# Mutations in a nanobody directed at a ThuA-like protein

The target was a ThuA-like domain-containing protein from the PVC group: MTNAIRSNVLRRYCLRAAAACAALACVAAAPPPPDLDPPAKGTKVLIVTGIDYPGHPWRETAPRLKELLEKDARLGVRIVEDPEALASPKLALWDVVIIHFQDWEKPGPGPEARANLTRFVEGGKGLVLTHFACGAWDGEWPEFKKLAGRVWDPKLRGHDPHGTFTVRIADSAHPITKGLSSFETLDELYTCLAGDAPIHVVADAVSKVDNKVYPMAFVLPYGKGRVFHSVLGHDARAYNEAVGALMRRGCAWAAGIEPK

The starting binder was a nanobody (VHH) of 120 residues: EVQLLESGGGEVQPGGSLRLSCAASGFTFSSYFMSWYRQAPGKQREWVSVIRIRGFTEYAESVKGRFTISRDNAKNTLYLQMSSLRAEDTAVYYCAKRDPDGGSDADIYWGQGTLVTVKP

A model of the two together, with the target as the first chain:
């Protein structure tokens, strides 16, 4: 019967119709979805990227992030260069999705991708957001603000001029940041985040422009899932060893395994 | 070389309507978020509305339901349709180009402004 409730109908509407099912398979063949088989071992981490924008060099930052994450041998990381991959039924085989795209100039991944990602995280899987990912589904999907905790808001100042600043450990007791020290990074200090969901800030920074404190990394729940949101990582230089440690630990935490 | 030229301001009775225009040049208009801000005498400039690259809009609570932002990318023009105007809407209205890669308020490019006066 069923699929949830039932009326479907497999017994009353399919109808006649093994032949109809076969005919359906021929008609509206969409392009095949990306191959999303996860690594055989370990915690299965999928970096989702592939949307071009000037100044967002994902072809450099995504591989660098993968390299830094895999310094934790428990993490098996793959990159998909098509955000519509989020619609794949195989997404359920993964443990963590990392959003590494924004889509200011074109539609973000469609309704099926959005529903699938929501089920993934709400059902207990991990979500990680990186730097420009706060601009994903820009203005298009209000639920993303709840999922991400904070999103890019065009009425706020975007970031400090690209430069060096100190990332401070805001909560030295949190599993992600326990044992980490404050560090300097060369990056864009984001000042553009808005949202209403409660978040827990684990790292922050003081802007040299306005002397205010801004979150650099924070966590929130979404359903049964864990969300780790970092706004660091403008380019390959911003993915240094200290940021790598923060990202590995955040990813592990989001997956439900002990950060190390 | 970026130019933002506002027009359409003037005096209006309470409850009246005006349409502001902002002619843009010197950049690829369709690739930028565009905003309206306003500054009443003796007050700081405040955000009024934004229209995103893909056309989604937001409004300050004080103008929601009364103002409508729009853009015509073929004419490189931003609009603000204002209705049900009130005395507190009296201000100089500014068109603004916002680049997401900008690092400060100084990176917002402003027009010269157009004055809207709502008579007491």
């Amino acid at each position: 019967m069923t699929n949830a409730i039932r009326s479907n109908v497999l017994r009353r509407y399919c109808l006649r119709a093994a032949a109809a099912c076969a005919a359906l398979a021929c008609v509206a063949a969409a392009p095949p979805p990306p191959d999303l088989d996860p690594p055989a071992k370990g915690t299965k981490v999928l970096i989702v990227t592939g949307i071009d924008y000037p100044g967002h060099p994902w072809r450099e930052t995504a591989p660098r992030l993968k390299e830094l994450l895999e310094k934790d041998a428990r993490l098996g990381v793959r990159i998909v260069e098509d955000p519509e991959a989020l619609a794949s039924p195989k997404l359920a085989l993964w443990d963590v999705v990392i959003i590494h795209f924004q889509d200011w100039e074109k539609p973000g991944p469609g309704p099926e991708a959005r529903a699938n990602l929501t089920r993934f995280v709400e059902g207990g899987k991990g979500l990680v957001l990186t730097h420009f990912a706060c601009g994903a589904w820009d203005g298009e999907w209000p639920e993303f603000k709840k999922l991400a905790g904070r999103v890019w808001d065009p009425k706020l100042r975007g970031h400090d001029p690209h430069g060096t600043f100190t990332v401070r450990i805001a909560d030295s007791a949190h599993p992600i940041t326990k044992g980490l020290s404050s560090f300097e990074t060369l990056d864009e200090l984001y000042t553009c985040l808005a949202g209403d969901a409660p978040i827990h800030v684990v790292a922050d920074a003081v802007s040299k422009v306005d002397n205010k404190v801004y979150p650099m990394a924070f966590v929130l729940p979404y359903g049964k899932g864990r969300v780790f949101h970092s706004v660091l990582g403008h380019d390959a230089r911003a993915y240094n060893e200290a940021v790598g440690a923060l990202m590995r630990r955040g990813c592990a935490w989001a997956a439900g395994i002990e950060p190390k | 070389e970026v130019q933002l030229l506002e027009s359409g301001g003037g005096e209006v009775q309470p409850g009246g309507s005006l349409r502001l225009s902002c002619a843009a040049s010197g950049f690829t208009f369709s690739s930028y978020f565009m905003s309206w801000y306003r500054q009443a005498p003796g007050k700081q400039r405040e955000w009024v509305s934004v229209i995103r690259i893909r056309g989604f809009t937001e409004y300050a609570e004080s103008v929601k339901g009364r103002f409508t932002i729009s853009r015509d990318n073929a004419k490189n023009t931003l609009y603000l349709q204002m209705s049900s105007l009130r005395a507190e809407d009296t201000a100089v209205y500014y068109c603004a180009k916002r680049d997401p890669d900008g690092g400060s308020d100084a990176d917002i490019y402003w027009g010269q402004g157009t004055l809207v006066t709502v008579k007491p």

The site lay on target loops that combined ring-shaped side chains (Trp104, Trp152, Pro154), acidic residues (Asp138, Glu140) and accessible backbone from Leu156 to His159. The nanobody, numbered sequentially here, met it chiefly through its three complementarity-determining regions (CDRs). All structures and effects on binding were inferred by computation rather than observed. Each mutant was built on and compared with the current lead, the best design up to that point.

## Arg52 to Asn

Changing Arg52 to Asn in CDR2 was predicted to diminish binding greatly. The arginine had rested against target Asp138, Gly139 and Pro154 and formed a salt bridge with Asp138. The mutant could not be placed reliably, plausibly because the short, neutral asparagine supplied neither that reach nor that charge.

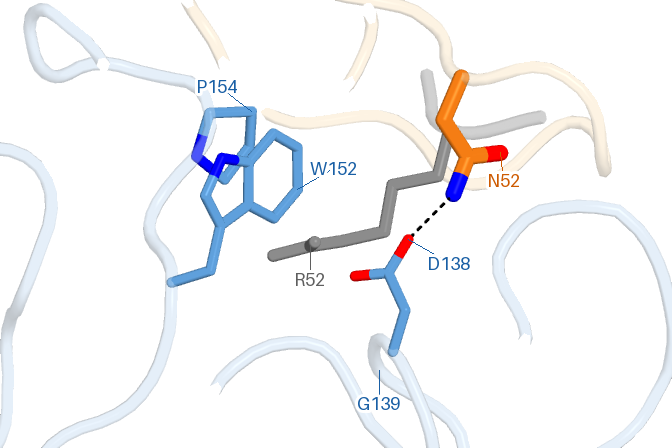
Arg52 to Asn, with the old side chain in gray, the new one in orange, and target Asp138, Gly139, Trp152 and Pro154 in blue. Dashes in these pictures mark polar contacts in a single prediction; the text goes by what most predictions agree on, which may be fewer bonds.

## Asp101 to Thr

The CDR3 mutant Asp101 to Thr was expected to be a weaker binder. Asp101 had hydrogen-bonded through its backbone to target His159, while lying near the like charge of target Glu188. Removing that charge brought no net benefit, and the mutant's position was uncertain. Threonine's branched side chain may have strained the loop.

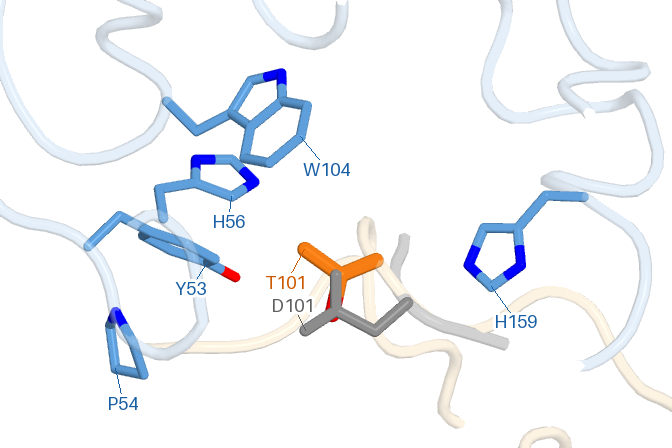
Asp101 to Thr, with target Tyr53, Trp104 and His159.

## Ile53 to Trp and Gly103 to Lys

Together, Ile53 to Trp in CDR2 and Gly103 to Lys in CDR3 were predicted to diminish binding sharply. Ile53 had touched target Trp104 and Glu105, and the Gly103 backbone had hydrogen-bonded to target Arg157. No dependable complex emerged. Both mutations added bulk, but their effects could not be separated.

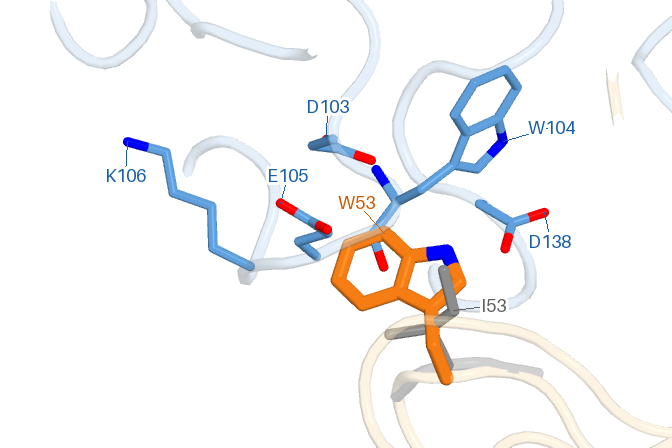
Ile53 to Trp, overlaid on the earlier design's pose, with target Trp104 and Glu105.

## Phe56 to Asn

Phe56 to Asn in CDR2 left predicted binding about the same and was not kept. The ring's packing against target Gly139 and Glu140 gave way to hydrogen bonds with the backbone of target Asp138 and Gly139. Binder Arg52 and Ile53 lost some packing, while binder Asp101 gained contact with target Tyr53. Gains and losses apparently balanced.

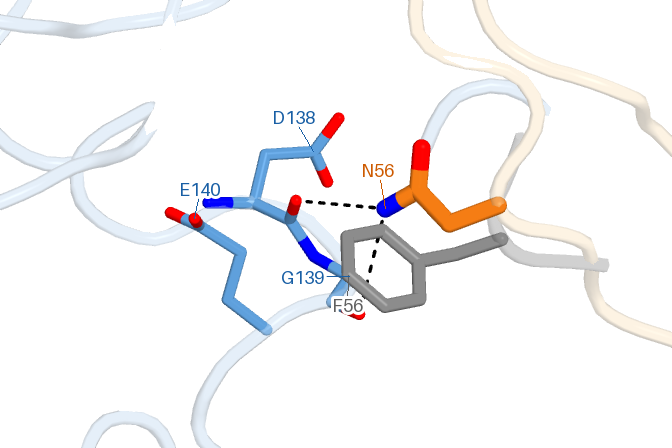
Phe56 to Asn, with target Asp138, Gly139 and Glu140.

## Asp101 to Tyr

A much weaker binder was expected from Asp101 to Tyr. The backbone bond to target His159 could no longer be assessed, since the mutant had no trustworthy placement. Tyrosine fared worse than threonine, suggesting that this part of CDR3 had little room.

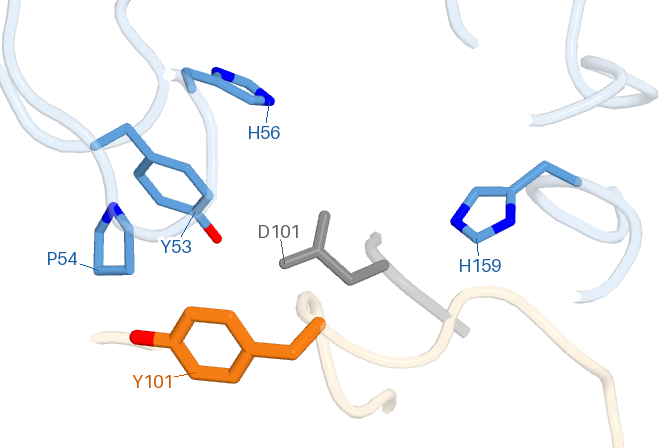
Asp101 to Tyr, with target Tyr53, His56 and His159.

## Arg54 to Asp

Mutating Arg54 to Asp in CDR2 was predicted to diminish binding severely. The arginine had lain along target Trp104 to Pro107 and formed a salt bridge with target Glu140. Although the new arrangement was unresolved, a short, acidic side chain would probably forfeit that packing and repel the glutamate.

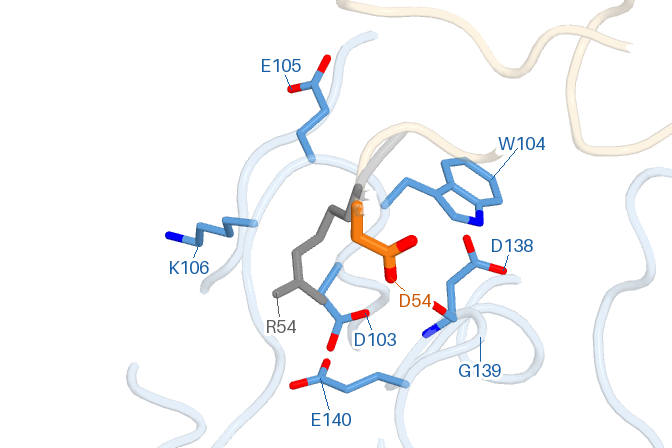
Arg54 to Asp, overlaid on the earlier design's pose, with target Trp104, Glu105, Lys106 and Glu140.

## Phe33 to Glu

With Phe33 to Glu in CDR1, the nanobody was expected to be a far weaker binder. The phenyl ring had nestled among target Trp104, Asp138, Trp152 and Pro154. The mutant yielded no reliable complex, perhaps because a negative charge was costly to bury among rings and beside an aspartate.

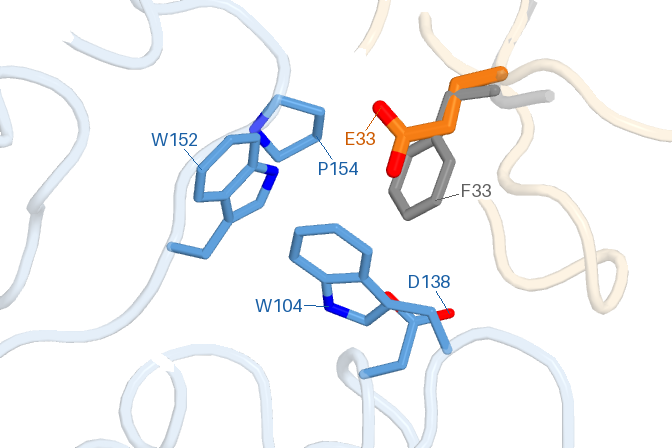
Phe33 to Glu, with target Trp104, Asp138, Trp152 and Pro154.

## Phe33 to Tyr and Ser104 to Thr

Phe33 to Tyr, combined with Ser104 to Thr in CDR3, was predicted to boost binding, and this mutant became the current lead. Tyrosine kept the packing against target Asp138, Trp152 and Pro154, though not Trp104, and added a hydrogen bond to Asp138. Ser104 had only grazed the target, whereas threonine, with its extra methyl group, lay against target His159 and Pro161.

Nearby, binder Gly103 formed backbone-to-backbone hydrogen bonds with target Gly158 and His159, and binder Asp105 met target Arg157. Either mutation, or both, could have produced the gain.

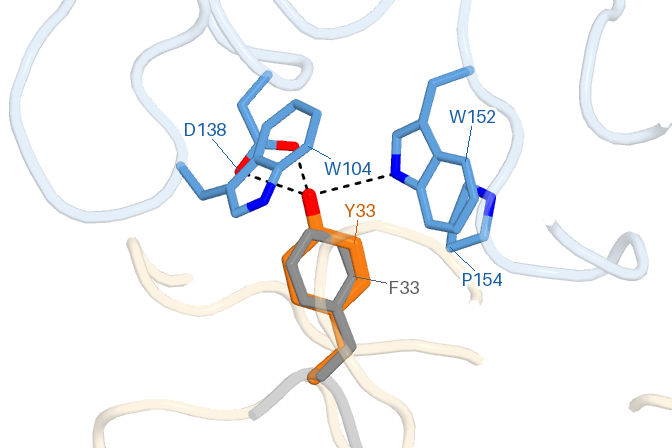
Phe33 to Tyr, with target Trp104, Asp138, Trp152 and Pro154.

## Tyr33 to Arg and Arg98 to Tyr

Pairing Tyr33 to Arg with Arg98 to Tyr was predicted to diminish binding greatly. Arg98, in CDR3, had hydrogen-bonded to the backbone of target Pro154 and Leu156, and the Tyr33 ring had adjoined target Trp152 and Pro154. Losing either interaction might explain the result, but the mutant's placement was too uncertain to tell.

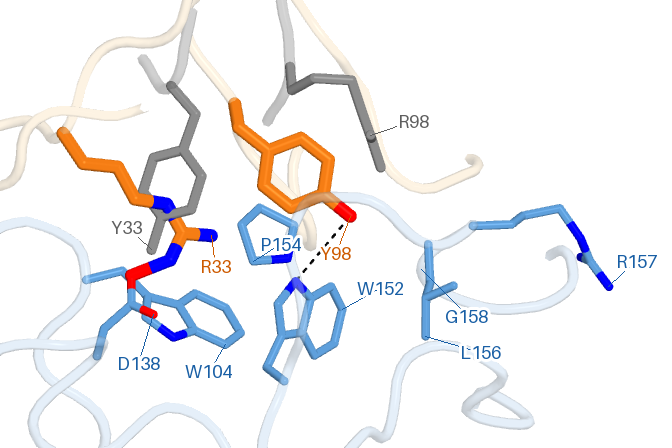
Tyr33 to Arg and Arg98 to Tyr, with target Asp138, Trp152, Pro154 and Leu156.

## Tyr33 to Leu and Gly103 to Leu

Little change in binding was predicted for Tyr33 to Leu with Gly103 to Leu, so the current lead stood. Leu33 retained contact with target Trp152 and Pro154 but lost the bond to Asp138. Leu103 leaned on target His159 in place of glycine's backbone bonds, and binder Thr104 parted from target Pro161. Nonpolar packing may have offset the lost hydrogen bonds.

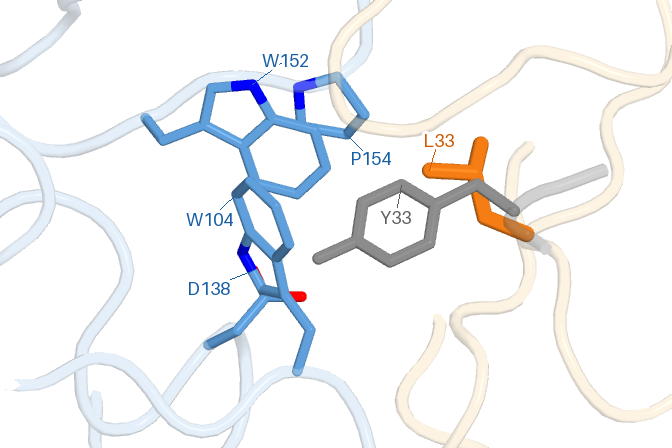
Tyr33 to Leu, with target Asp138, Trp152 and Pro154.

## Asp101 to Gly

Asp101 to Gly was expected to give a stronger binder and was carried forward. In the current lead the aspartate had pressed against target Trp104, whereas glycine only brushed target Trp104 and Trp152. Added contact therefore did not explain the gain. Less crowding or a freer backbone might, consistent with the results for threonine and tyrosine.

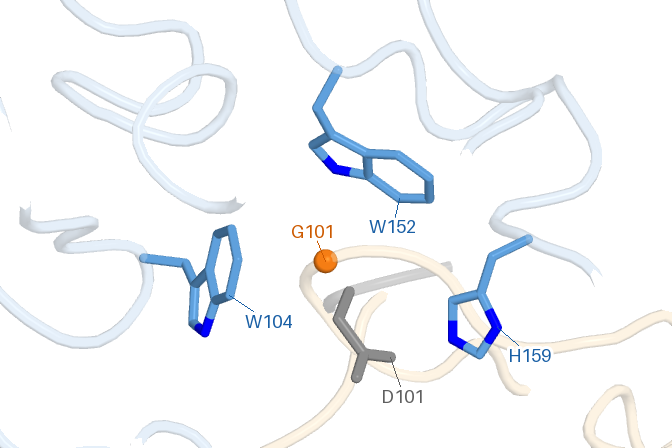
Asp101 to Gly, with target Trp104, Trp152 and His159.

## Gly102 to Phe and Asp105 to Pro

The CDR3 mutations Gly102 to Phe and Asp105 to Pro were predicted to diminish binding substantially. Like the glycine before it, Phe102 made little contact, and Pro105 still met target Arg157. However, binder Pro100 lost its contact with target Tyr53, as did binder Thr104 with target Pro161, suggesting that one or both mutations had distorted the loop.

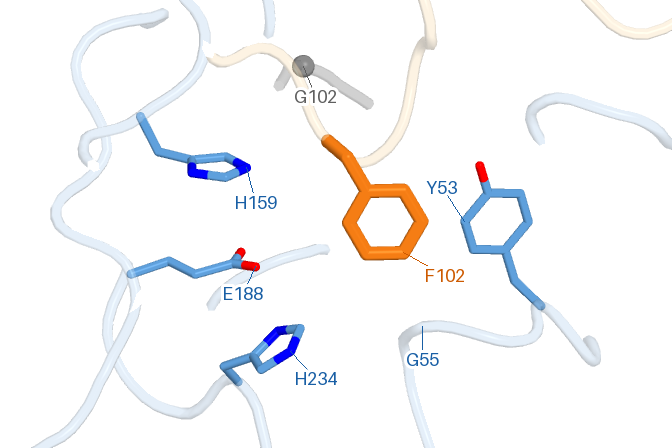
Gly102 to Phe, with the old binder overlaid on the new pose beside target Tyr53, His159 and Glu188.

## Arg98 to Trp and Thr104 to Val

A far weaker binder was expected when Arg98 to Trp accompanied Thr104 to Val. No credible complex was obtained. Tryptophan probably could not reproduce arginine's bonds to the backbone of target Pro154 and Leu156. Valine resembles threonine in shape, but the loss of a hydroxyl near target His159 and Pro161 may also have mattered.

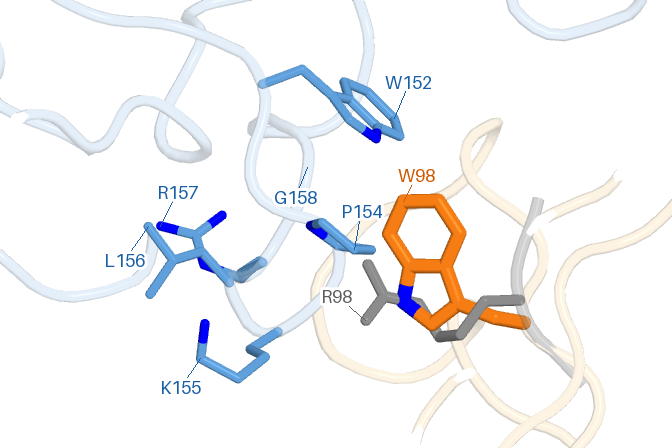
Arg98 to Trp, with target Pro154, Leu156 and Arg157.

## Phe56 to Tyr and Gly102 to Phe

Phe56 to Tyr with Gly102 to Phe was predicted to diminish binding steeply. Tyr56 preserved the packing against target Gly139 and Glu140, while Phe102 gained contact with target Trp104 and Tyr190 and a backbone bond to target His159. These contacts did not account for the loss. Both mutants containing Phe102 fared poorly, although neither isolated it.

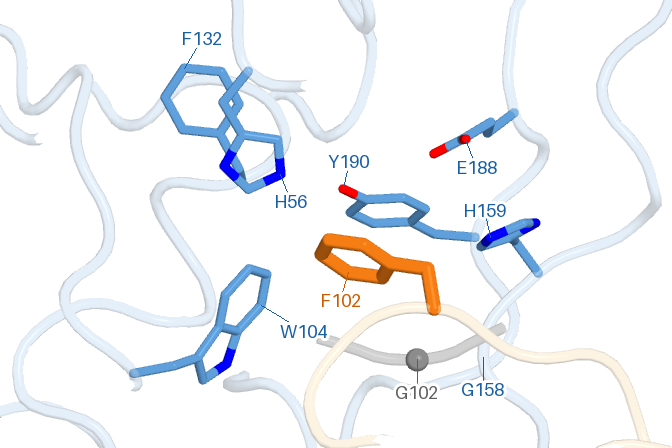
Gly102 to Phe, with target Trp104, His159 and Tyr190.

## Ser31 to Lys and Asp99 to Pro

Ser31 to Lys in CDR1 and Asp99 to Pro in CDR3 were jointly predicted to boost binding, and both entered the current lead. Before and after, position 31 only skimmed target Glu105, and position 99 target Trp152. Binder Arg54 lost contact with target Trp104, and binder Arg98 its bond to target Pro154, so the contacts offered no explanation. A more positive binder may have suited the acidic site, or proline may have stiffened CDR3.

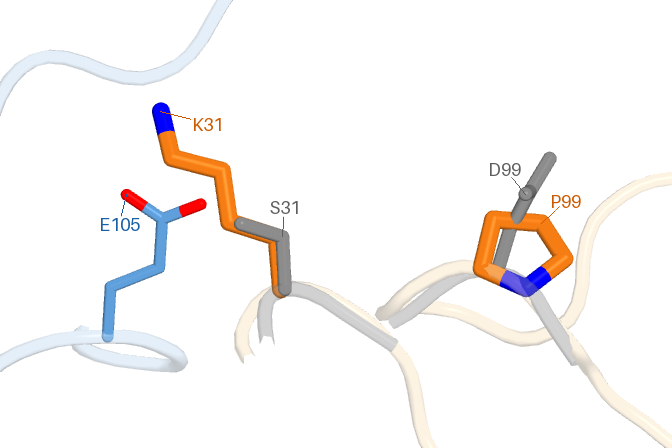
Ser31 to Lys and Asp99 to Pro, with target Glu105.

## Arg54 to Gln and Arg98 to His

The mutant carrying Arg54 to Gln and Arg98 to His was expected to be a weaker binder. Gln54 kept the packing along target Glu105 to Pro107 and hydrogen-bonded to the backbone of target Asp103 and Lys106, but lacked the salt bridge to Glu140. Position 98 made only marginal contact before and after. The lost positive charge was a plausible cause.

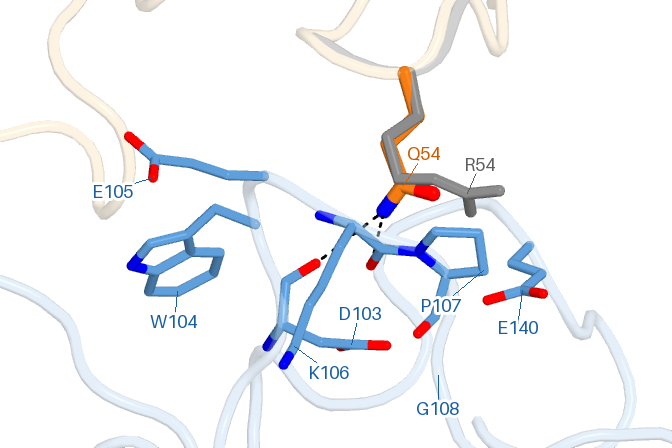
Arg54 to Gln, with target Asp103, Lys106, Pro107 and Glu140.

## Ile53 to Glu and Gly101 to Lys

Introducing Ile53 to Glu and Gly101 to Lys was predicted to diminish binding greatly. Ile53 had rested on target Glu105, and the Gly101 backbone had by then formed a hydrogen bond to target Trp152. With no reliable structure, repulsion between the glutamates and crowding by lysine both remained possible causes.

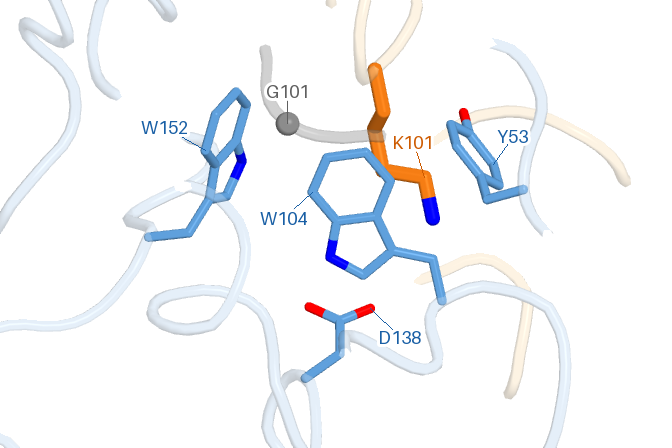
Gly101 to Lys, with target Tyr53, Trp104 and Trp152.

## The resulting design and the target's preferences

The best design combined Ser31 to Lys, Phe33 to Tyr, Asp99 to Pro, Asp101 to Gly and Ser104 to Thr. Its interface was modelled with confidence, and it was expected to be a much stronger binder than the starting nanobody.

Its sequence was: EVQLLESGGGEVQPGGSLRLSCAASGFTFSKYYMSWYRQAPGKQREWVSVIRIRGFTEYAESVKGRFTISRDNAKNTLYLQMSSLRAEDTAVYYCAKRPPGGGTDADIYWGQGTLVTVKP

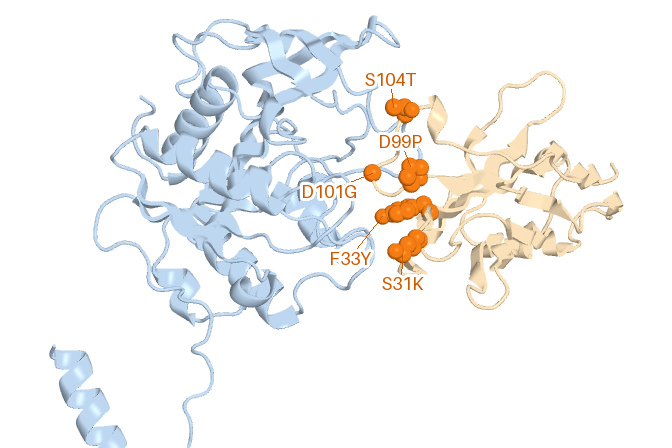
The whole final complex, with the target in pale blue, the binder in pale orange and side chains that differ from the start as orange spheres.

The predictions favored long, positive side chains at binder positions 52 and 54, where arginines paired with target Asp138 and Glu140. At position 33 they favored an uncharged, largely hydrophobic residue against target Trp152 and Pro154, with tyrosine also bonding to Asp138. Position 56 was more permissive, accepting phenylalanine or asparagine.

In CDR3, the preferred loop had glycine at 101, with Pro100 against target Tyr53 and Trp104, the Gly103 backbone paired with target Gly158 and His159, and Thor104 against target His159 and Pro161. The predictions argued against removing the CDR2 arginines, placing a charge at 33, or putting branched or bulky residues at 101. Less certainly, because these mutations came only in pairs, they also discouraged replacing Ile53 or Arg98 and enlarging Gly102.